Scientist: The target is a HicB-like antitoxin domain-containing protein, with this sequence: MKYRVILEPQEEGGYTAYAPALPGCVSQGETVEEALSNIKEAIDVYLESLKERGLSIPKVEEHEVVV

The starting binder is this nanobody: QVQLVETGGGLVQPGGSLRLSCTASGFTYDYSWDNWVRQAPGKGLEWLSRIELESGTIKYADSVKGRFTISRDNAKNTLYLQMNSLQPDDTAVYFCARLSIRKDGGRKYLQSWGQGTQVTVSS

Predicted starting complex, target first:
């Protein structure tokens, strides 16, 4: 299963990472590689928490537009 | 283990205001992100706002900017959402959600959810 993640560079260095399809699922890391590894773990526990609470996994549509 | 309890939901008229509270209890954490998320009837979860514990950085979804205000009282371990100018399409169950980092032991991340509080805006 694949999830799109967004990395936001921080002024102090490092990244905040989040998954737009998973509301509230956020993590961080010092490098891109670390941030991706951390958000992957956060996604796993996030999905487990949804199952435990009986909440459905959000469905989102992703589209690209040319500007 | 972290327990989150939301309060402050209820029935309001369009244009009205509500303040939601989310009180946390349980383990002390090195870092957390606190979020408000809602689920309207028959819809998926929608992210509304986040506050980062360490930095105090606040973010809002465009749909609620200017109407909703997130805040936190660290002494009370309580997260707030002040909701103004409420409209019928704000009707939903509102959840607080916390992602915490624990650096001792084996487990790095913990995702917690409150039970949710119902907000109904009746036209």

Where do they meet?

Colleague: Numbering sequentially along each chain, the binder's Trp33 in CDR1 lies across the target's Val26–Gln28 strand. CDR3 and framework Trp113 follow the target's helical face from Asn38 to Arg53, while framework Val37, Leu45 and Trp47 gather around target Pro23. All structures and binding outcomes here are computer predictions, not measurements.

Scientist: Each step mutates the best design so far, the template. Would Gln111Phe bind better or worse than the start?

Colleague: Better, by prediction, so it becomes the template. This CDR3 position keeps its contacts with target Val45, Tyr46 and Ser49 and adds Gly24. An aromatic ring probably suits that largely nonpolar patch better than an amide does. Binder Leu99 and Arg107 also gain helix contacts.

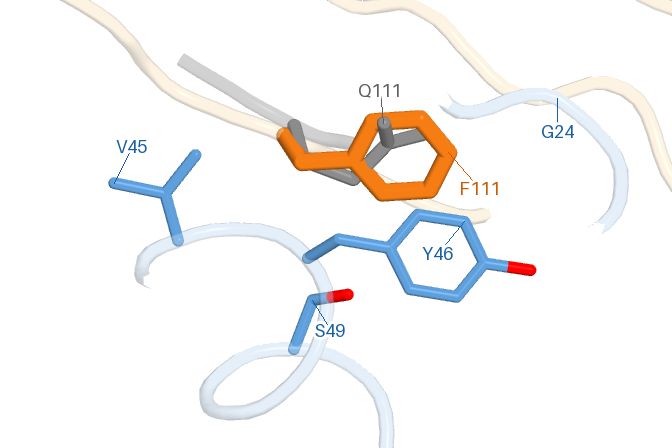
Gln111Phe beside target Gly24, Val45, Tyr46 and Ser49, with the old side chain gray, the new one orange and target residues blue. The close-ups each come from a single predicted structure, whose polar contacts are dashed; a bond that most other predictions lack is treated as absent in the text.

Scientist: How does Lys108Leu/Tyr109Ala change binding?

Colleague: It erodes predicted binding. In CDR3, leucine cannot make Lys108's side-chain hydrogen bond to target Asn38. Tyr109 spans target Ser27, Asn38, Glu41, Ala42 and Val45, whereas alanine reaches only Glu41. Either loss could be responsible.

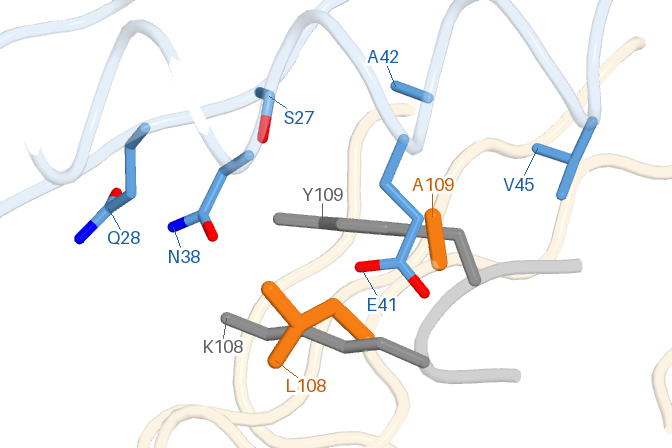
Lys108Leu/Tyr109Ala with target Ser27, Asn38, Glu41, Ala42 and Val45.

Scientist: What does Glu52Asp/Tyr109Trp do to affinity?

Colleague: It reduces modelled affinity. The shorter aspartate in CDR2 loses a faint contact with target Gln28. Tryptophan hydrogen-bonds to target Glu41 but gives up Ala42 and Val45, and binder Arg107 loses its salt bridge to target Glu48. The larger ring may unsettle CDR3, though neither mutation is isolated.

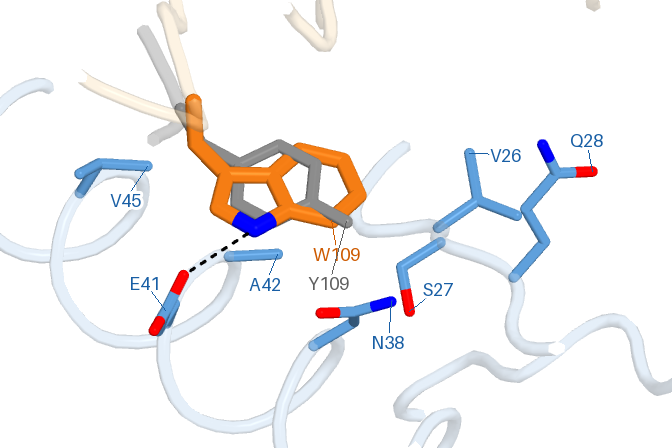
Tyr109Trp among target Ser27, Asn38, Glu41, Ala42 and Val45.

Scientist: Your verdict on Tyr109Asn alone: tighter, looser or the same?

Colleague: Looser, as computed. The model finds no reliable placement for this variant, so its contacts are unknown. Asparagine is plausibly too short to bridge the target's strand and helix as tyrosine does.

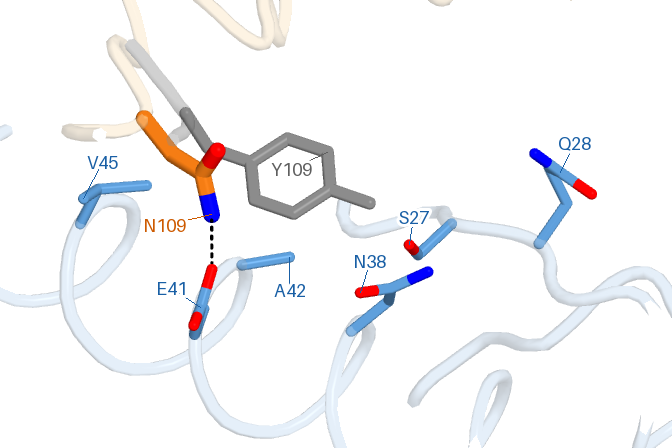
Tyr109Asn with target Ser27, Asn38, Glu41 and Ala42.

Scientist: What is the net effect of Trp33Leu?

Colleague: A net loss in predicted binding. Tryptophan covers target Val26, Ser27 and Gln28. Leucine offers less surface, which may matter, but the new arrangement is too uncertain to tell.

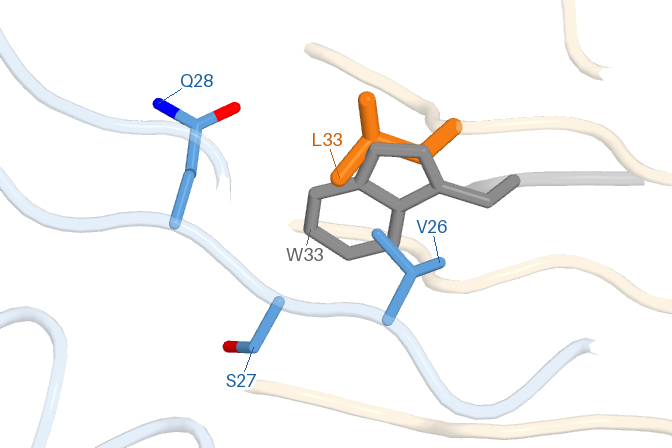
Trp33Leu with target Val26, Ser27 and Gln28.

Scientist: True or false: Trp33Asp would boost affinity.

Colleague: False; expected affinity goes down. Again there is no dependable structure. I infer that a small, charged side chain is a poor substitute for a broad ring over target Val26 and its neighbors.

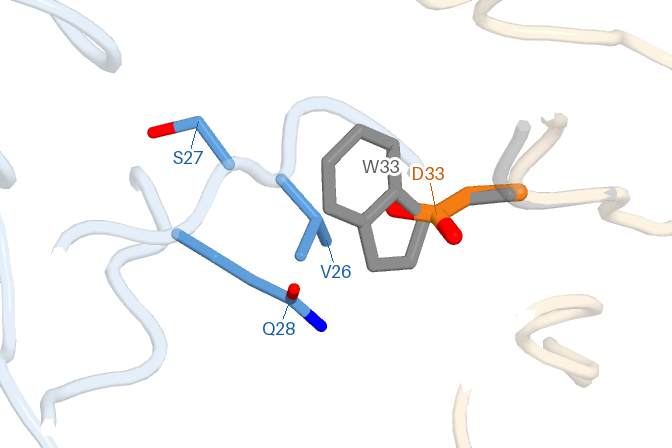
Trp33Asp with target Val26, Ser27 and Gln28.

Scientist: Would Arg107Tyr bind better or worse than the template?

Colleague: Worse, in the model. This CDR3 arginine rests against target Val45 and pairs with Glu48. Neutral tyrosine cannot form that salt bridge and only grazes target Glu34, Asn38 and Glu41. Binder Lys108 also loses its hydrogen bonds, so the cost may extend along the loop.

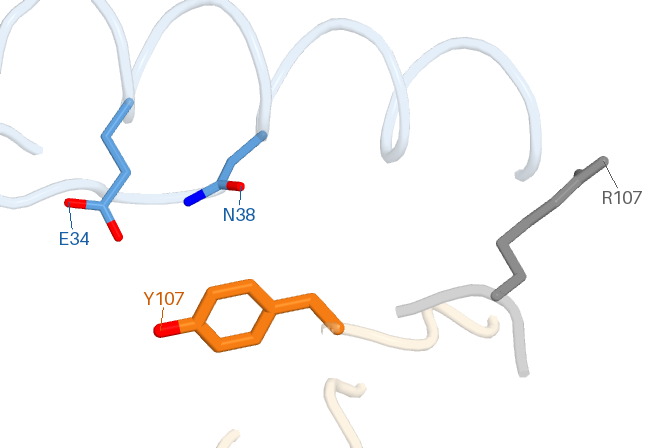
Arg107Tyr near target Glu34 and Asn38, with the old binder overlaid on the new pose.

Scientist: Briefly, how does Glu52Leu change binding?

Colleague: It leaves predicted binding about as is, so the template keeps glutamate. Either residue merely brushes target Gln28. Binder Arg50 and Lys59 gain salt bridges to target Glu8 while binder Arg107 and Lys108 lose helix contacts, perhaps an even trade.

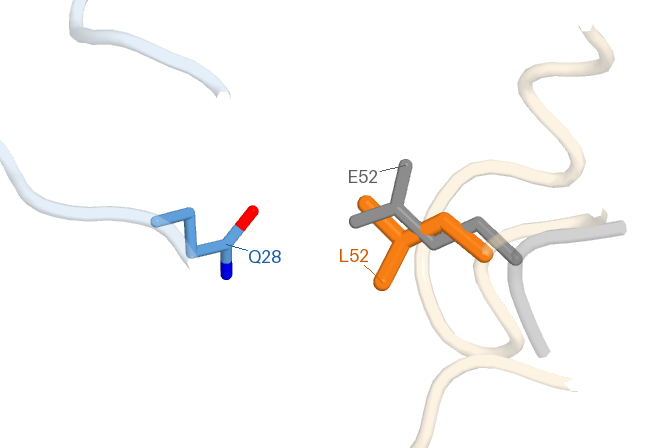
Glu52Leu beside target Gln28.

Scientist: What does Ser32Leu/Leu110Ser do to affinity?

Colleague: It raises predicted affinity greatly, and both mutations join Phe111 in the template. Neither old residue touches the target steadily, and the new ones only skim it, Leu32 in CDR1 at target Gln28 and Ser110 in CDR3 at target Val45. Binder Trp33 trades its packing against target Ser27 and Gln28 for Thr16, and both it and binder Glu52 now hydrogen-bond to Gln28. The loops may settle better, but the mutations' own contacts don't explain so large a gain, and neither can take sole credit.

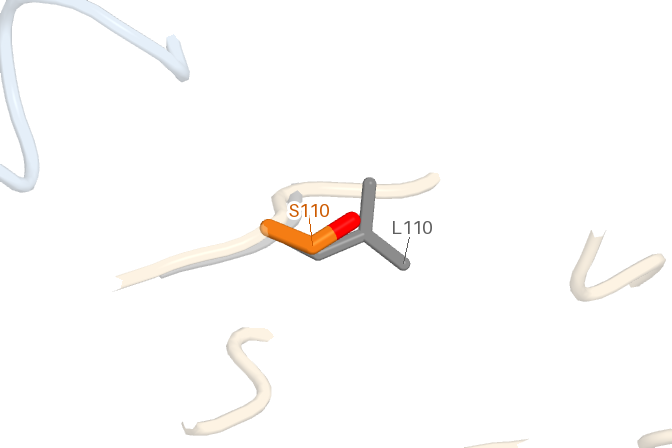
Leu110Ser, with no target residue close enough to be drawn.

Scientist: And Tyr29Phe/Trp33Phe: tighter, looser or the same?

Colleague: About the same, by prediction, so neither is kept. Binder position 29, in CDR1, has no lasting target contact either way. Phe33 lacks tryptophan's hydrogen bond but covers target Thr16, Val26, Ser27 and Gln28, suggesting that an aromatic face is the main need there.

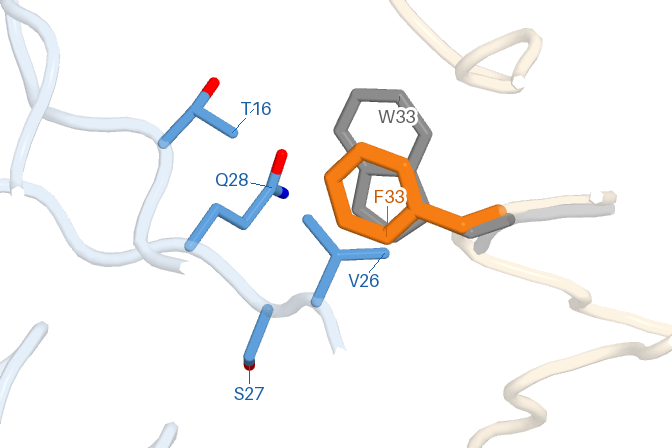
Trp33Phe with target Thr16, Val26, Ser27 and Gln28.

Scientist: What is the net effect of Ser110Leu/Phe111Trp?

Colleague: A large loss in computed binding, with no trustworthy pose to inspect. Tryptophan may be too bulky where Phe111 fits between target Gly24 and the helix. However, restoring Leu110 also undoes half of the previous improvement, so the cause is unresolved.

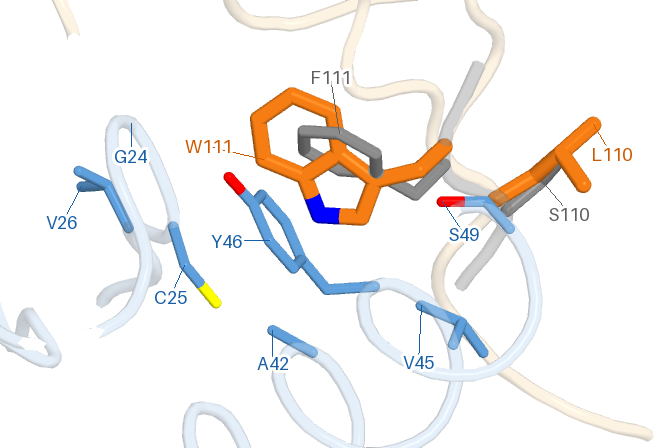
Ser110Leu/Phe111Trp with target Gly24, Val45, Tyr46 and Ser49.

Scientist: True or false: Trp33Leu would boost affinity on this newer template.

Colleague: False; modelled affinity falls. Leucine keeps target Val26 but loses Thr16 and the hydrogen bond to Gln28. Since phenylalanine seems tolerated without that bond, the missing flat ring is the likelier cause.

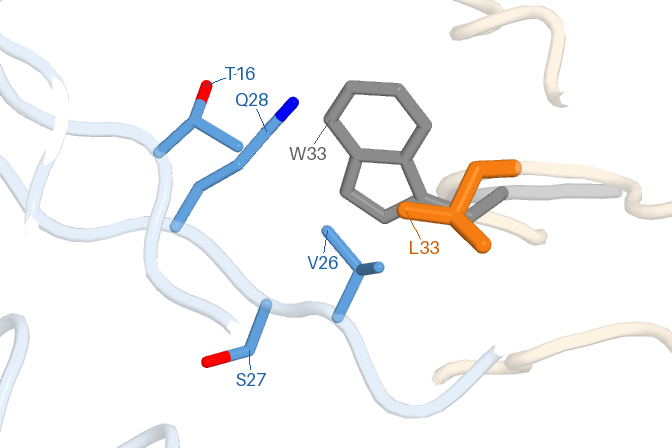
Trp33Leu with target Thr16, Val26, Ser27 and Gln28.

Scientist: Would Tyr109Asn bind better or worse than this template?

Colleague: Far worse, the model predicts. Tyrosine hydrogen-bonds to target Ser27 and lies against Asn38, Glu41 and Ala42. Asparagine engages only Glu41, and its hydrogen bonds there apparently cannot replace the link from helix to strand. The binder's hydrogen bonds to target Gln28 disappear too.

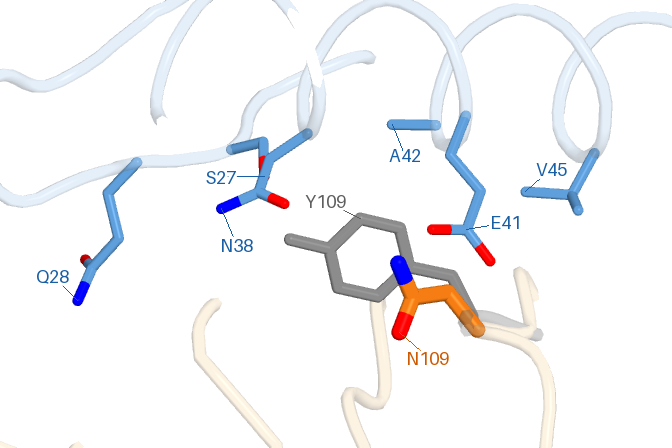
Tyr109Asn among target Ser27, Gln28, Asn38, Glu41 and Ala42.

Scientist: How does Trp33Ser/Phe111Tyr change binding?

Colleague: It erodes predicted binding severely. Ser33 hardly reaches target Val26, giving up the ring's hold on the strands. Tyr111 keeps phenylalanine's contacts and hydrogen-bonds to the backbone of target Gly24, but binder Asn35 loses its own bond there. Earlier steps make me suspect Ser33, though Tyr111 may contribute.

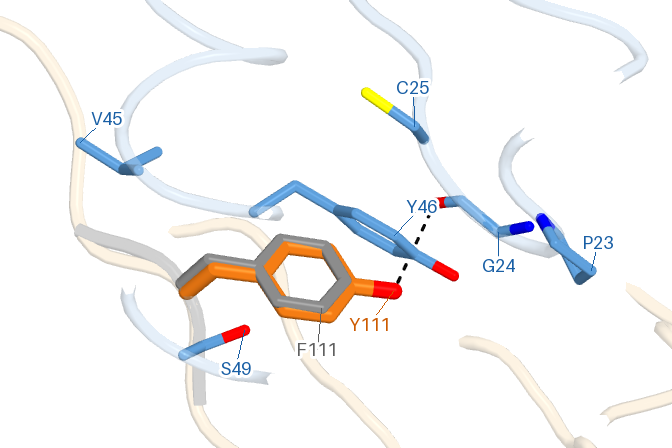
Phe111Tyr with target Gly24, Val45, Tyr46 and Ser49.

Scientist: What does Tyr109Ile do to affinity?

Colleague: It sharply reduces computed affinity. Isoleucine retains target Glu41 and Ala42 but loses Asn38 and Ser27, hydrogen bond included. Being hydrophobic seems insufficient here without tyrosine's reach and hydroxyl tip.

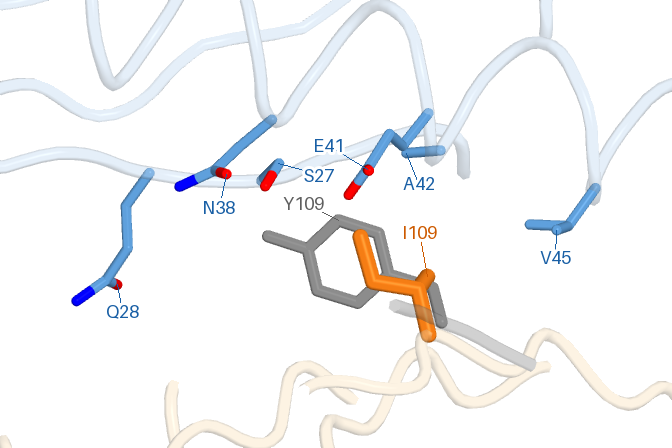
Tyr109Ile among target Ser27, Asn38, Glu41 and Ala42.

Scientist: Give a verdict on Lys59Tyr.

Colleague: Much looser, by prediction. This CDR2 lysine forms a salt bridge with target Glu8, whereas tyrosine finds no steady partner. Binder Trp33 also loses target Thr16 and its bond to Gln28, so the charge pair may help hold this side of the binder in place.

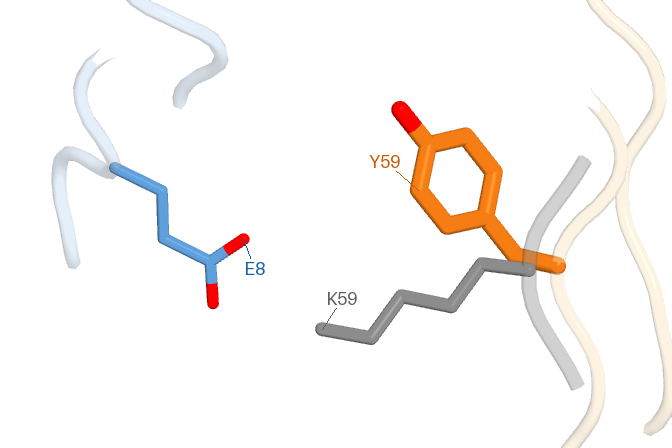
Lys59Tyr with target Glu8.

Scientist: What is the net effect of Phe111Met?

Colleague: A net loss in modelled binding. Methionine still meets target Val45, Tyr46 and Ser49 but misses Gly24, just like the original glutamine. A rigid ring of phenylalanine's size probably fills this space better than a flexible chain.

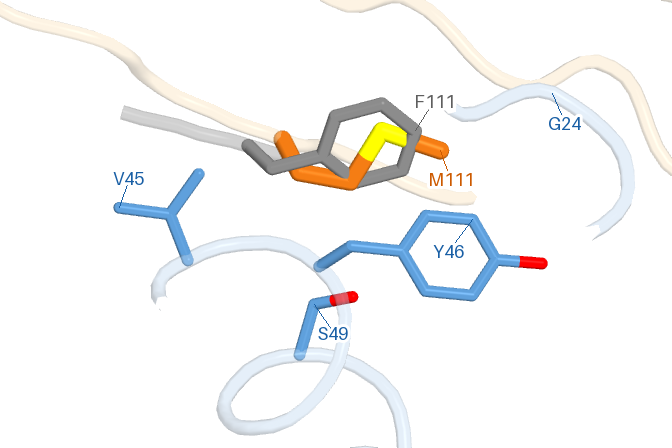
Phe111Met with target Gly24, Val45, Tyr46 and Ser49.

Scientist: True or false: Glu52Asn would boost affinity.

Colleague: True, predicted affinity goes up, and Asn52 enters the template. It keeps the hydrogen bond to target Gln28, and binder Leu32 now rests properly against that same residue. A compact, neutral amide may make the bond at a lower cost in shed water than a charged glutamate.

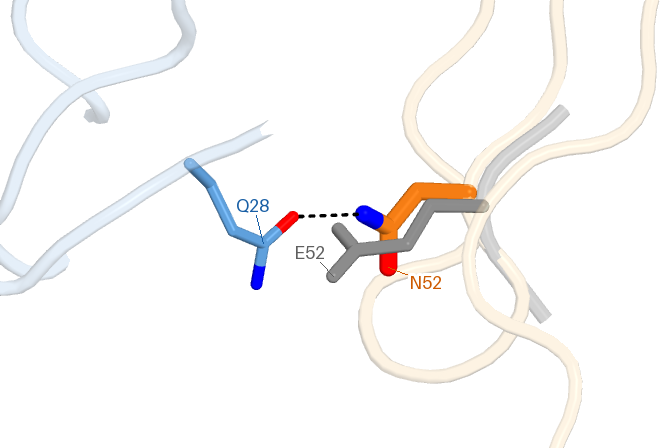
Glu52Asn beside target Gln28.

Scientist: Would Trp33Leu/Arg107Asn bind better or worse than that template?

Colleague: Far worse, as modelled. Leu33 touches target Val26, Ser27 and Gln28 but loses Thr16 and the Gln28 hydrogen bond. Asn107 bonds to target Glu41, giving up Val45 and the Glu48 salt bridge. Both positions are sensitive in earlier steps, so both may contribute.

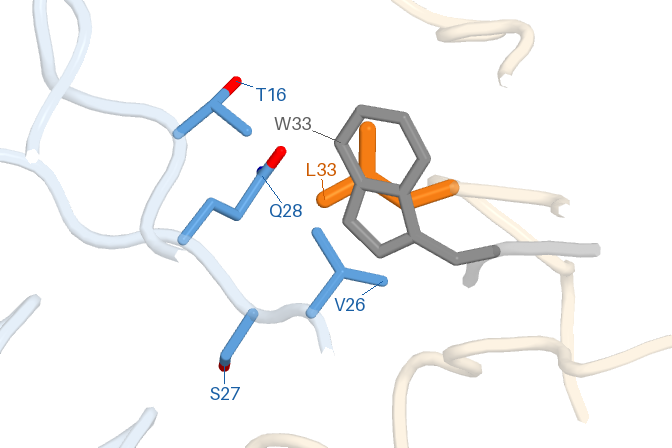
Trp33Leu with target Thr16, Val26, Ser27 and Gln28.

Scientist: Which design comes out best overall?

Colleague: The one carrying Ser32Leu/Glu52Asn/Leu110Ser/Gln111Phe, which has a confidently modelled interface and is predicted to bind far better than the start. Its sequence is: QVQLVETGGGLVQPGGSLRLSCTASGFTYDYLWDNWVRQAPGKGLEWLSRINLESGTIKYADSVKGRFTISRDNAKNTLYLQMNSLQPDDTAVYFCARLSIRKDGGRKYSFSWGQGTQVTVSS

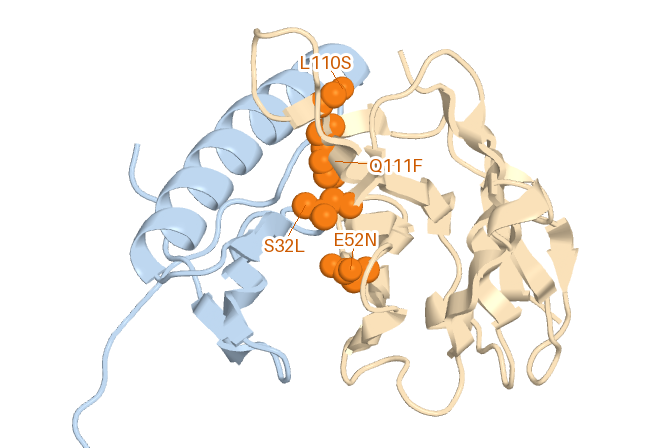
The whole final complex, target pale blue and binder pale orange, with side chains that differ from the start as orange spheres.

Scientist: So what does this target want from a binder?

Colleague: The predictions favor well-fitted aromatic rings. On the binder, that means tryptophan, or perhaps phenylalanine, at 33 over the target's strands, tyrosine at 109 linking target Ser27 to the helix, and phenylalanine at 111 between target Gly24, Val45 and Tyr46. Around them, they favor positive charges, with binder Lys59 facing target Glu8 and binder Arg107 facing target Glu48. They also favor a neutral amide at binder position 52 for target Gln28, and Leu32 with Ser110 as a pair. The framework contacts with target Pro23, and those of binder Trp113 with the helix, are present at start and finish but go untested.

The predictions disfavor small or aliphatic replacements for those rings, and tyrosine in place of either positive charge. Larger rings at 109 and 111 show no benefit either, though they appear only alongside other mutations.